# Fitting a small binder to bacterial phosphoglycerate mutase

How can a small protein grip a surface that mixes greasy side chains, charges and exposed backbone? Burying nonpolar atoms pays, but polar groups stripped of water need new partners. That is the problem at this site on bacterial 2,3-diphosphoglycerate-dependent phosphoglycerate mutase.

Target: MELYLLRHGASTANEQRLVCGAEDFPLSQTGVAQASKVCRYLERIAFTRIYTSSLTRARSTIAPLVNPRCTVRVEQEIVELNTGAYSHWTLDKLWAMDARYQRPWLTPDLSYPQGECFREMVSRITGWFDRESRVWEQDETVLVVGHEGTLRSILLRLLGLDLSDYPDFPIGNCDLLNATIAPGHATTYRHIPLTSLADPS

Starting binder: NLESTRNYIELKIMYLEMHADDVDSEEPDDTAEELYDLVHEYVDDLERAGASRRVREEGRELRRQVREIRRRRQ

Here is the predicted structure of the unmutated complex.
């Protein structure tokens, strides 16, 4: 079976370098253009299931793509890290206040006040993935639209890796990861950067 | 199922809002017409399934939004 992982297009918080988290920042104008570009690539693929984070920026990213013949699920469990009281802070302000927030995989039990810790985020996402993937058939092609934390957590789970490997898998806005999963074979994957896709013309 | 249909309708409303001012594309007009038919069927399906009052009200609100989008694209 084929699994595609898509990070949402650039949000207004991304462009302002804000702590975004579970706050519902919309796509920027750049993010809308990114979404259009990646969806033109994806429309050639017959997805049987589409899962999206419930946050607007993820749903807006794939809105051009959906069709009546595929199952579409909106999933609360795959939203980004809940940054609680530090949401809307600038990244610079947060990191100056406590540098441990810059690399949360190194302190996975450090909580955001009124939010969650990194370990809790990874657990809810991988728990969701384990439950949903049990019902996927070998002839399916599945799309999961989420966030940097979402997709990297799923990839670590797929590859049997742990949190120390988290930084090895950077993913840009509207980048794709494509994983091939077959019984009795090691899972393989490829990174498809948005910049590697043909421009619309 | 009805949940998947609702999600599809909501996503296509978002698509049409993103293209509200796009004068160079015919696909949003086609999408608006297909969505108009689908949302009316969806509201009828909610009634037949005995959906809760809250769910039926949400369906009627989606239908209102689709009708407004279609009207604006005339």
């Amino acid at each position: 079976m084929e699994l595609y992982l898509l990070r949402h297009g650039a949000s207004t918080a991304n462009e302002q370098r804000l702590v975004c988290g579970a706050e519902d920042f919309p796509l920027s104008q750049t993010g809308v253009a990114q979404a259009s570009k990646v969806c033109r690539y994806l429309e050639r693929i017959a997805f049987t299931r589409i899962y999206t984070s419930s946050l607007t920026r993820a749903r807006s990213t794939i809105a051009p793509l959906v069709n009546p013949r595929c199952t579409v699920r909106v999933e609360q469990e795959i939203v980004e890290l809940n940054t609680g009281a530090y949401s809307h802070w600038t990244l610079d302000k947060l990191w100056a206040m406590d540098a441990r927030y810059q690399r949360p995989w190194l302190t996975p039990d450090l909580s955001y006040p009124q939010g969650e810790c990194f370990r809790e985020m990874v657990s809810r996402i991988t728990g969701w993935f384990d439950r949903e993937s049990r019902v996927w058939e070998q002839d399916e092609t599945v799309l999961v639209v989420g966030h940097e934390g979402t997709l990297r957590s799923i990839l670590l789970r797929l590859l049997g890796l742990d949190l120390s490997d988290y930084p090895d898998f950077p993913i840009g806005n509207c980048d794709l990861l494509n994983a091939t999963i077959a019984p009795g074979h090691a899972t393989t994957y490829r990174h498809i950067p948005l910049t590697s896709l043909a421009d619309p013309s | 199922n009805l949940e998947s249909t609702r999600n599809y309708i909501e996503l296509k409303i978002m698509y049409l809002e993103m293209h509200a001012d796009d004068v160079d594309s015919e696909e949003p007009d086609d999408t608006a017409e297909e969505l108009y038919d689908l949302v009316h069927e969806y509201v009828d399906d909610l009634e037949r399934a005995g959906a809760s009052r809250r769910v039926r009200e949400e369906g009627r609100e989606l239908r209102r939004q689709v009708r407004e989008i279609r009207r604006r694209r005339q």

Every structure and outcome here comes from computation, not from an assay. Mutations are always in the binder, and each mutant is made from and compared with the running best.

## Mutant 1

Q: Tyr8 touches target Val66, Asn67 and Pro68, Leu11 touches target Arg59, Ile62 and Val66, and Lys12 hydrogen-bonds to target backbone. What do Y8P, L11H and K12R do?

A: They are predicted to be severely damaging. No reliable pose emerges. Proline may disrupt the first helix, though any mutation could contribute.

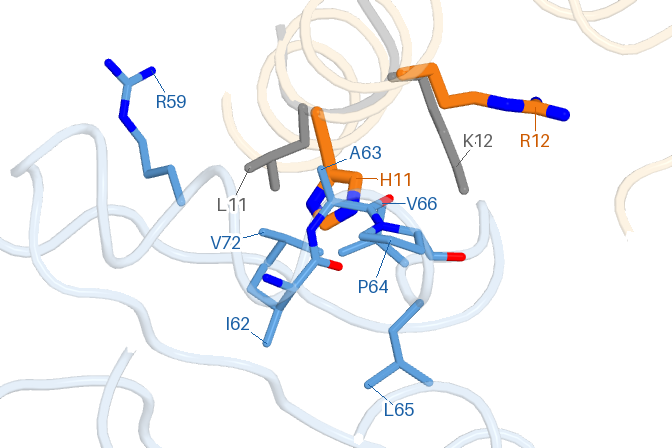
L11H and K12R overlaid on the earlier pose near Arg59 and Val66, with old side chains gray, new ones orange and target residues blue. Throughout, dashed lines are the polar contacts of just the one model drawn; some don't hold up in repeat predictions, and the text doesn't count them.

## Mutant 2

Q: Binder His19, in a loop, has no steady contact. How does H19F fare?

A: The prediction is strongly advantageous, making this the running best. Phe19 packs against target Val32, Ala35, Ser60 and Pro64, a largely nonpolar patch that probably suits its ring. Binder Glu10 also gains a salt bridge to target Arg59.

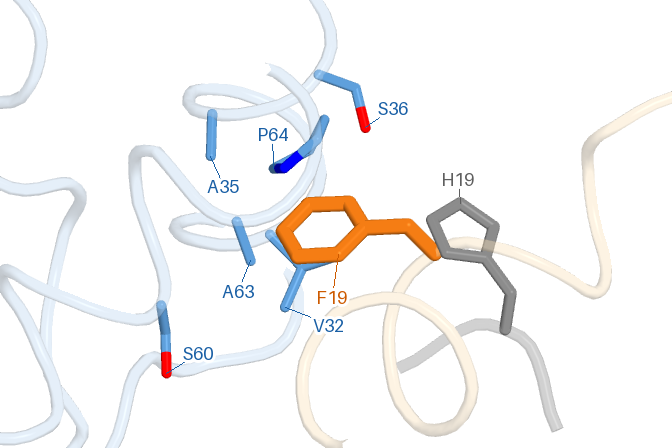
H19F beside target Val32, Ala35, Ser60 and Pro64.

## Mutant 3

Q: Tyr8 meets target residues 66–68, Tyr15 target Ala63 and Pro64, and Phe19 the Val32 patch. What about Y8V, Y15E and F19H?

A: The set is predicted to be tolerated, but is not kept. His19 only grazes the patch, Glu15 keeps tyrosine's partners, and Val8 reaches target Val72. New hydrogen bonds from binder Ser4 and Asn7 to target backbone may offset the losses.

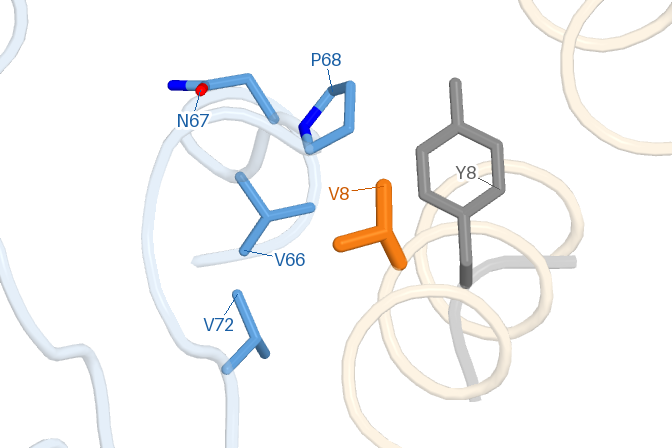
Y8V near target Val66, Asn67, Pro68 and Val72.

## Mutant 4

Q: Glu10 pairs with target Arg59. What happens with E10L?

A: It is predicted to be damaging. Leucine hardly reaches the arginine, and the lost charge pairing is the likely cost.

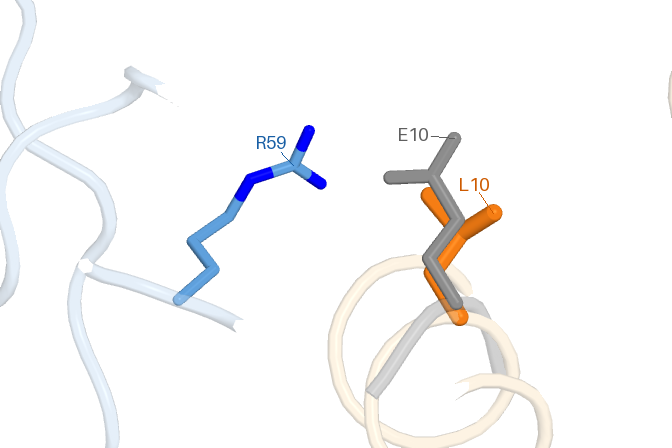
E10L beside target Arg59.

## Mutant 5

Q: Asn1 has no steady contact. Does N1D matter?

A: The mutation is predicted to be tolerated and is not retained. Asp1 likewise stays clear of the target.

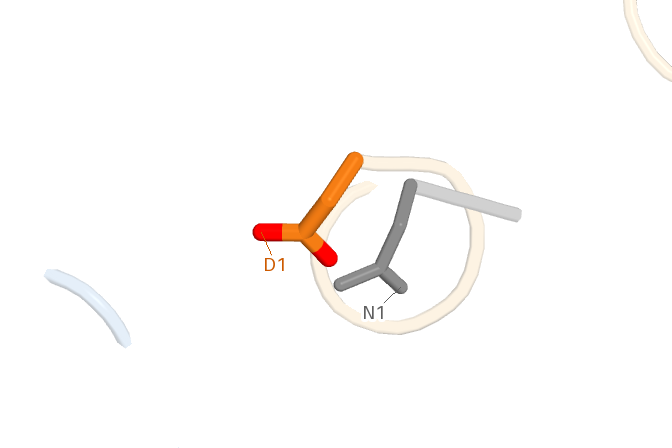
N1D, with no target residue close enough to draw.

## Mutant 6

Q: Ser4 brushes target Thr71, Glu10 pairs with target Arg59, and Lys12 bonds to target Val66's backbone. What follows from S4G, E10L and K12I?

A: Severe damage is predicted. The binder finds no dependable pose. Beyond E10L's cost, glycine may loosen the helix, and isoleucine cannot replace lysine's hydrogen bond.

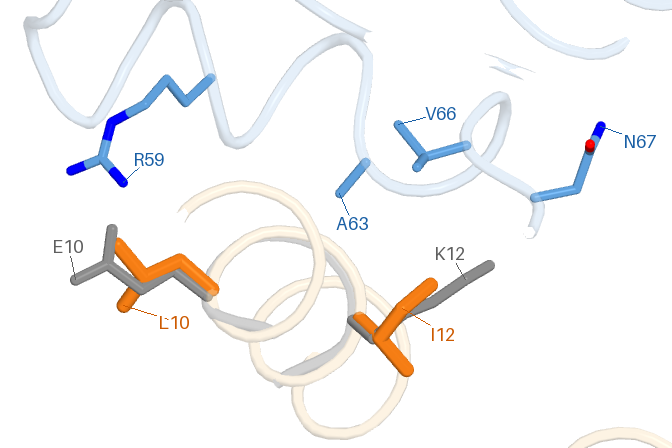
K12I and E10L overlaid on the earlier pose near target Arg59 and Val66.

## Mutant 7

Q: Tyr8 lies against target residues 66–68, while Pro28 and Leu38 lack steady contacts. How do Y8V, P28L and L38Y fare?

A: Predicted to be advantageous, all three enter the running best. Val8 packs against target Asn67 and Val72, and Tyr38 against target Pro68. Binder Ser4 and Asn7 bond to target Val72's backbone, perhaps because valine allows a closer approach. Leu28 makes no steady contact, and the credit cannot be divided.

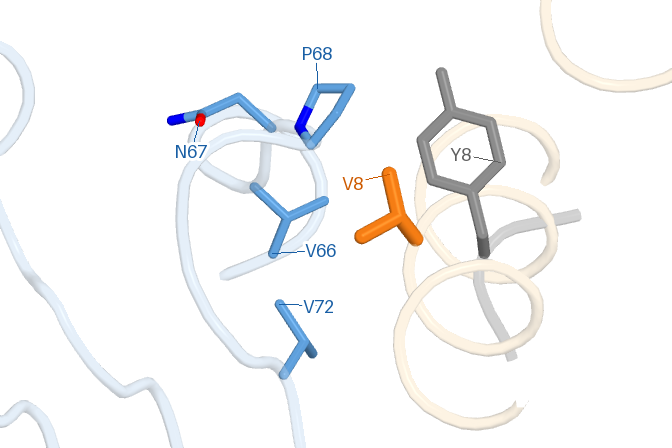
Y8V beside target Asn67, Pro68 and Val72.

## Mutant 8

Q: Leu11 rests against target Arg59 and Val66. What does L11T do?

A: This mutation is predicted to be damaging. Thr11 keeps both partners, adds target Ala63 and hydrogen-bonds to Arg59, so a contact tally would mislead. Leucine's size and nonpolar shape probably fit better.

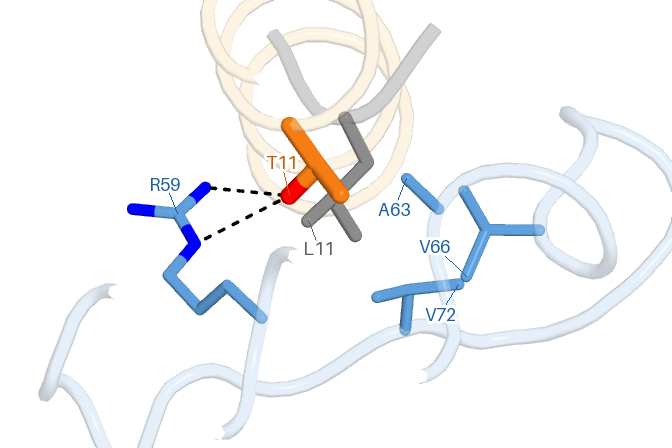
L11T among target Arg59, Ala63 and Val66.

## Mutant 9

Q: Tyr38 leans on target Pro68. What about Y38H?

A: Histidine is predicted to be tolerated, and Tyr38 stays. The smaller ring still meets the proline, suggesting that either ring serves.

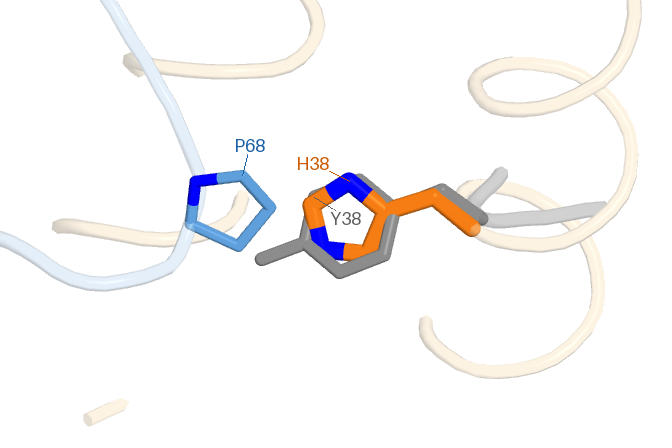
Y38H beside target Pro68.

## Mutant 10

Q: Asn1, Glu17 and Asp22 have no steady contacts. What comes of N1D, E17R and D22E?

A: The trio is predicted to be advantageous and joins the running best. Glu22 reaches target Ala33 and Ser36, and binder Phe19 adds Ser36. Asp1 merely skims target Thr71, and Arg17 makes no steady contact. Glutamate's extra length is a plausible cause, but is not isolated.

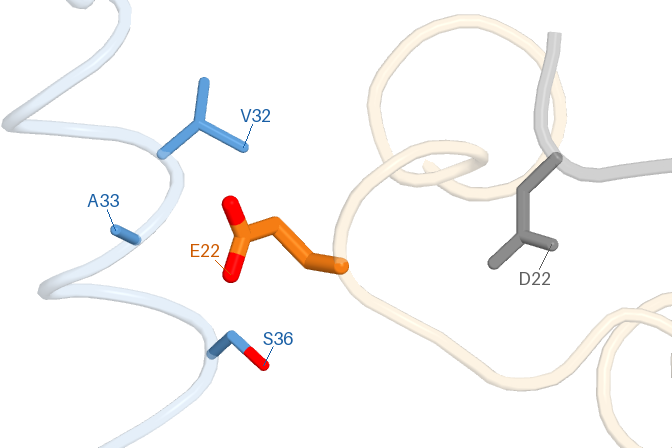
D22E near target Ala33 and Ser36, with the old binder overlaid on the new pose.

## Mutant 11

Q: Asp1 and Glu3 graze target Thr71 and Arg73, respectively, while Leu11 packs against target Arg59, Ile62 and Val66. What do D1E, E3D and L11Q do?

A: The predicted effect is highly damaging. No trustworthy pose remains. The main suspect is glutamine's polar amide among nonpolar neighbours, since the other swaps are conservative.

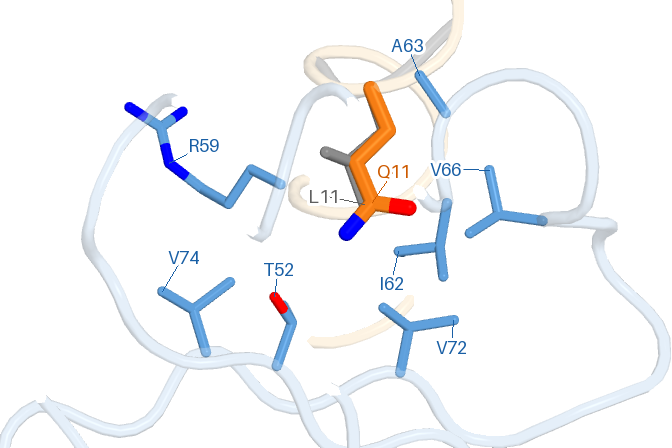
L11Q overlaid on the earlier pose near target Arg59, Ile62 and Val66.

## Mutant 12

Q: Leu11 touches target Arg59, Ile62 and Val66, Met14 touches target Arg59, Ser60 and Ala63, and Glu27 pairs with target Arg40. How do L11V, M14F and E27Q fare?

A: Together they are predicted to be very damaging. Val11 loses Ile62 and Val66, Phe14 shifts to target Thr56, and neutral Gln27 forfeits the salt bridge. Any of these could matter.

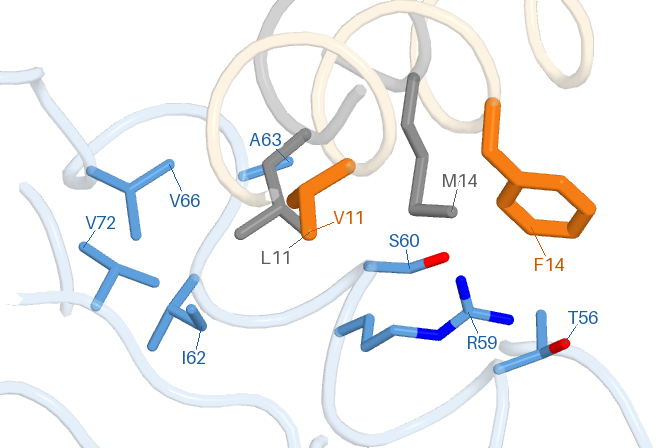
L11V and M14F near target Thr56, Arg59 and Ile62.

## Mutant 13

Q: Val8 contacts target Asn67 and Val72, Phe19 the Val32 patch, and Tyr38 target Pro68. What happens with V8Y, F19H and Y38L?

A: These reversions are predicted to be heavily damaging. Tyr8 trades Val72 for target Val66 and Pro68, His19 barely meets the patch, and Leu38 lets go. Binder Glu22 also detaches, so the loss is probably shared.

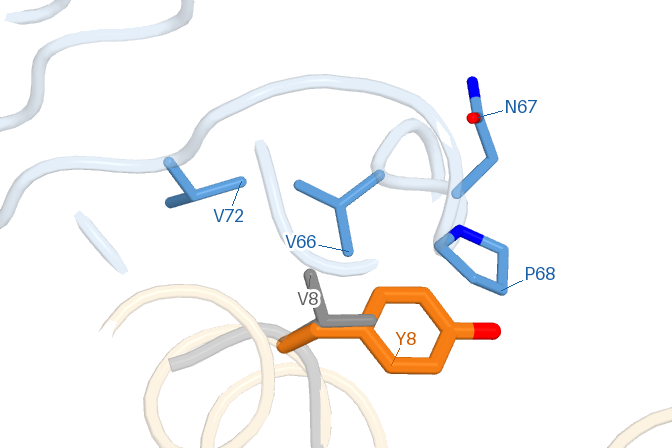
V8Y near target Val66, Asn67, Pro68 and Val72.

## Mutant 14

Q: Asp1 skims target Thr71, Met14 contacts target Arg59, Ser60 and Ala63, and Phe19 covers the Val32 patch. What about D1S, M14I and F19H?

A: A strongly damaging effect is predicted. Ser1 sits free and Ile14 keeps methionine's partners, while His19 and binder Glu22 lose their packing. That points toward histidine, although mutant 3 tolerated it in different company.

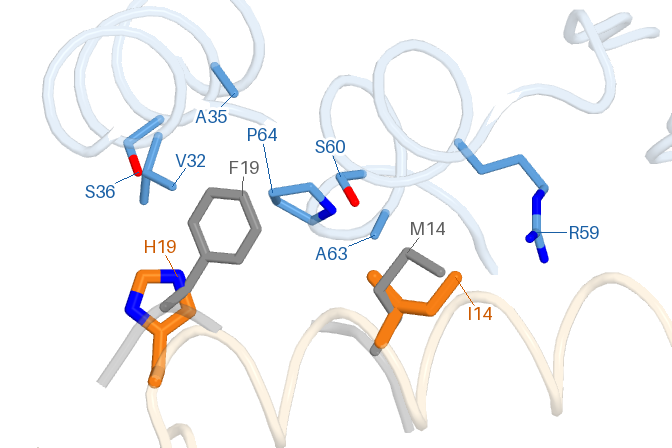
M14I and F19H near target Val32, Ser36, Arg59 and Ala63.

## Mutant 15

Q: Ser4 and Asn7 bond to target Val72's backbone, and Phe19 covers the Val32 patch. What do S4L, N7Y and F19L do?

A: They are predicted to be severely damaging. With no credible pose, the cause is uncertain, but bulkier side chains may prevent the backbone bonds.

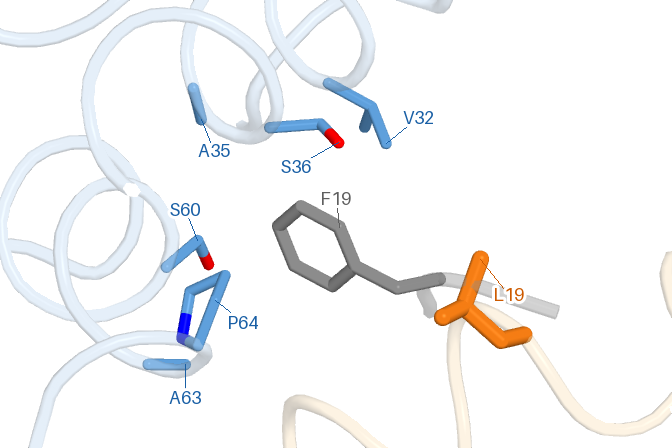
F19L overlaid on the earlier pose near target Val32, Ala35 and Pro64.

## Mutant 16

Q: Asn7 bonds to target Val72's backbone, Leu11 meets target Arg59, Ile62 and Val66, and Tyr38 meets target Pro68. How do N7D, L11F and Y38L fare?

A: The combination is predicted to be highly damaging. Phe11 touches more of the target, including Val72 and Val74, but binder Ser4 and Asp7 make no bond to Val72, and Leu38 scarcely reaches Pro68. Aspartate lacks asparagine's hydrogen-bond donor, and phenylalanine may crowd the helix.

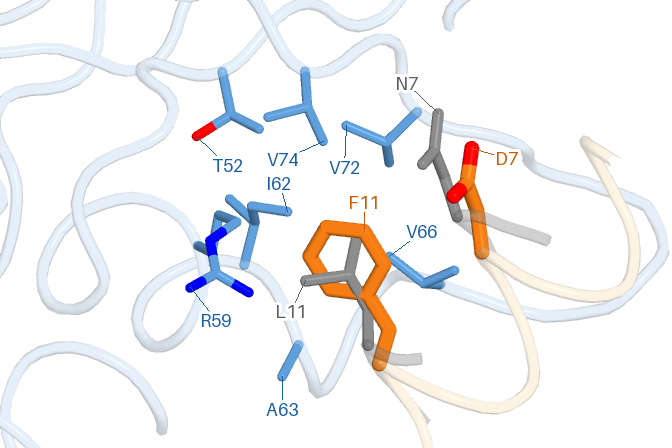
L11F and N7D near target Ile62, Val66, Val72 and Val74.

## Mutant 17

Q: Lys12 bonds to the backbone of target Pro64 and Val66, Phe19 covers the Val32 patch, and Tyr38 meets target Pro68. What comes of K12I, F19Y and Y38W?

A: The prediction is damaging. Trp38 keeps Pro68, but Ile12 loses the hydrogen bonds, Tyr19 retains only Val32, and binder Glu22 detaches. Tyrosine's hydroxyl may fit the patch poorly, though its share is unknown.

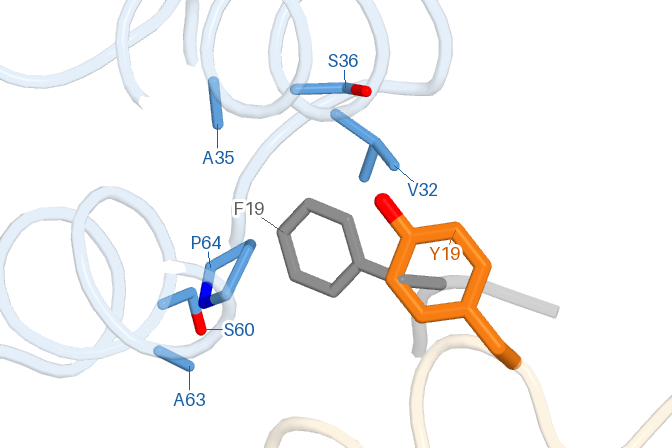
F19Y beside target Val32, Ala35, Ser36 and Pro64.

## What the target wants

The overall best is mutant 10, which carries N1D, Y8V, E17R, H19F, D22E, P28L and L38Y. Its modelled interface is confident, and it is predicted to far outperform the start.

Final binder: DLESTRNVIELKIMYLRMFADEVDSEELDDTAEELYDYVHEYVDDLERAGASRRVREEGRELRRQVREIRRRRQ

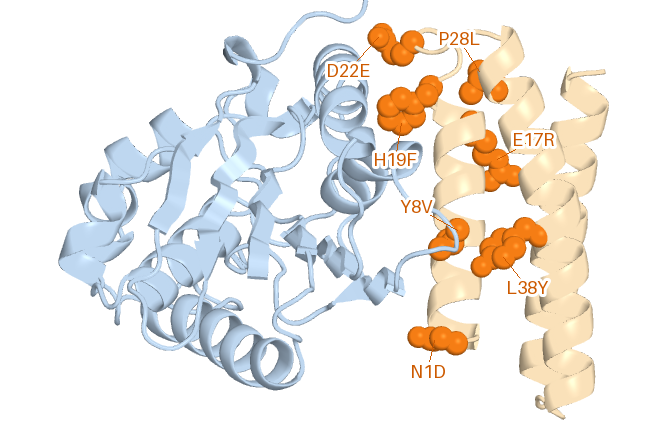
The final complex, with the target pale blue, the binder pale orange and side chains that differ from the start as orange spheres.

The predictions favor a nonpolar core: Phe19 on target Val32, Ala35 and Pro64, and Leu11 against target Ile62 and Val66, with binder Met14, Tyr15 and Met18 alongside. Around it, they favor hydrogen-bond donors facing target backbone, namely Ser4 and Asn7 at Val72, and Lys12 at Pro64 and Val66.

Evidence from combined mutations supports a compact Val8, a ring at binder position 38 for target Pro68, and the reach of Glu22. Acids suit the target's arginines: Glu27 pairs with Arg40, and replacing Glu10 was costly, although its bridge to Arg59 is not among the final contacts.

The predictions argue against polar, smaller or bulkier replacements for Leu11, more polar rings at position 19, proline or glycine in the first helix, and giving up the bonds to target backbone.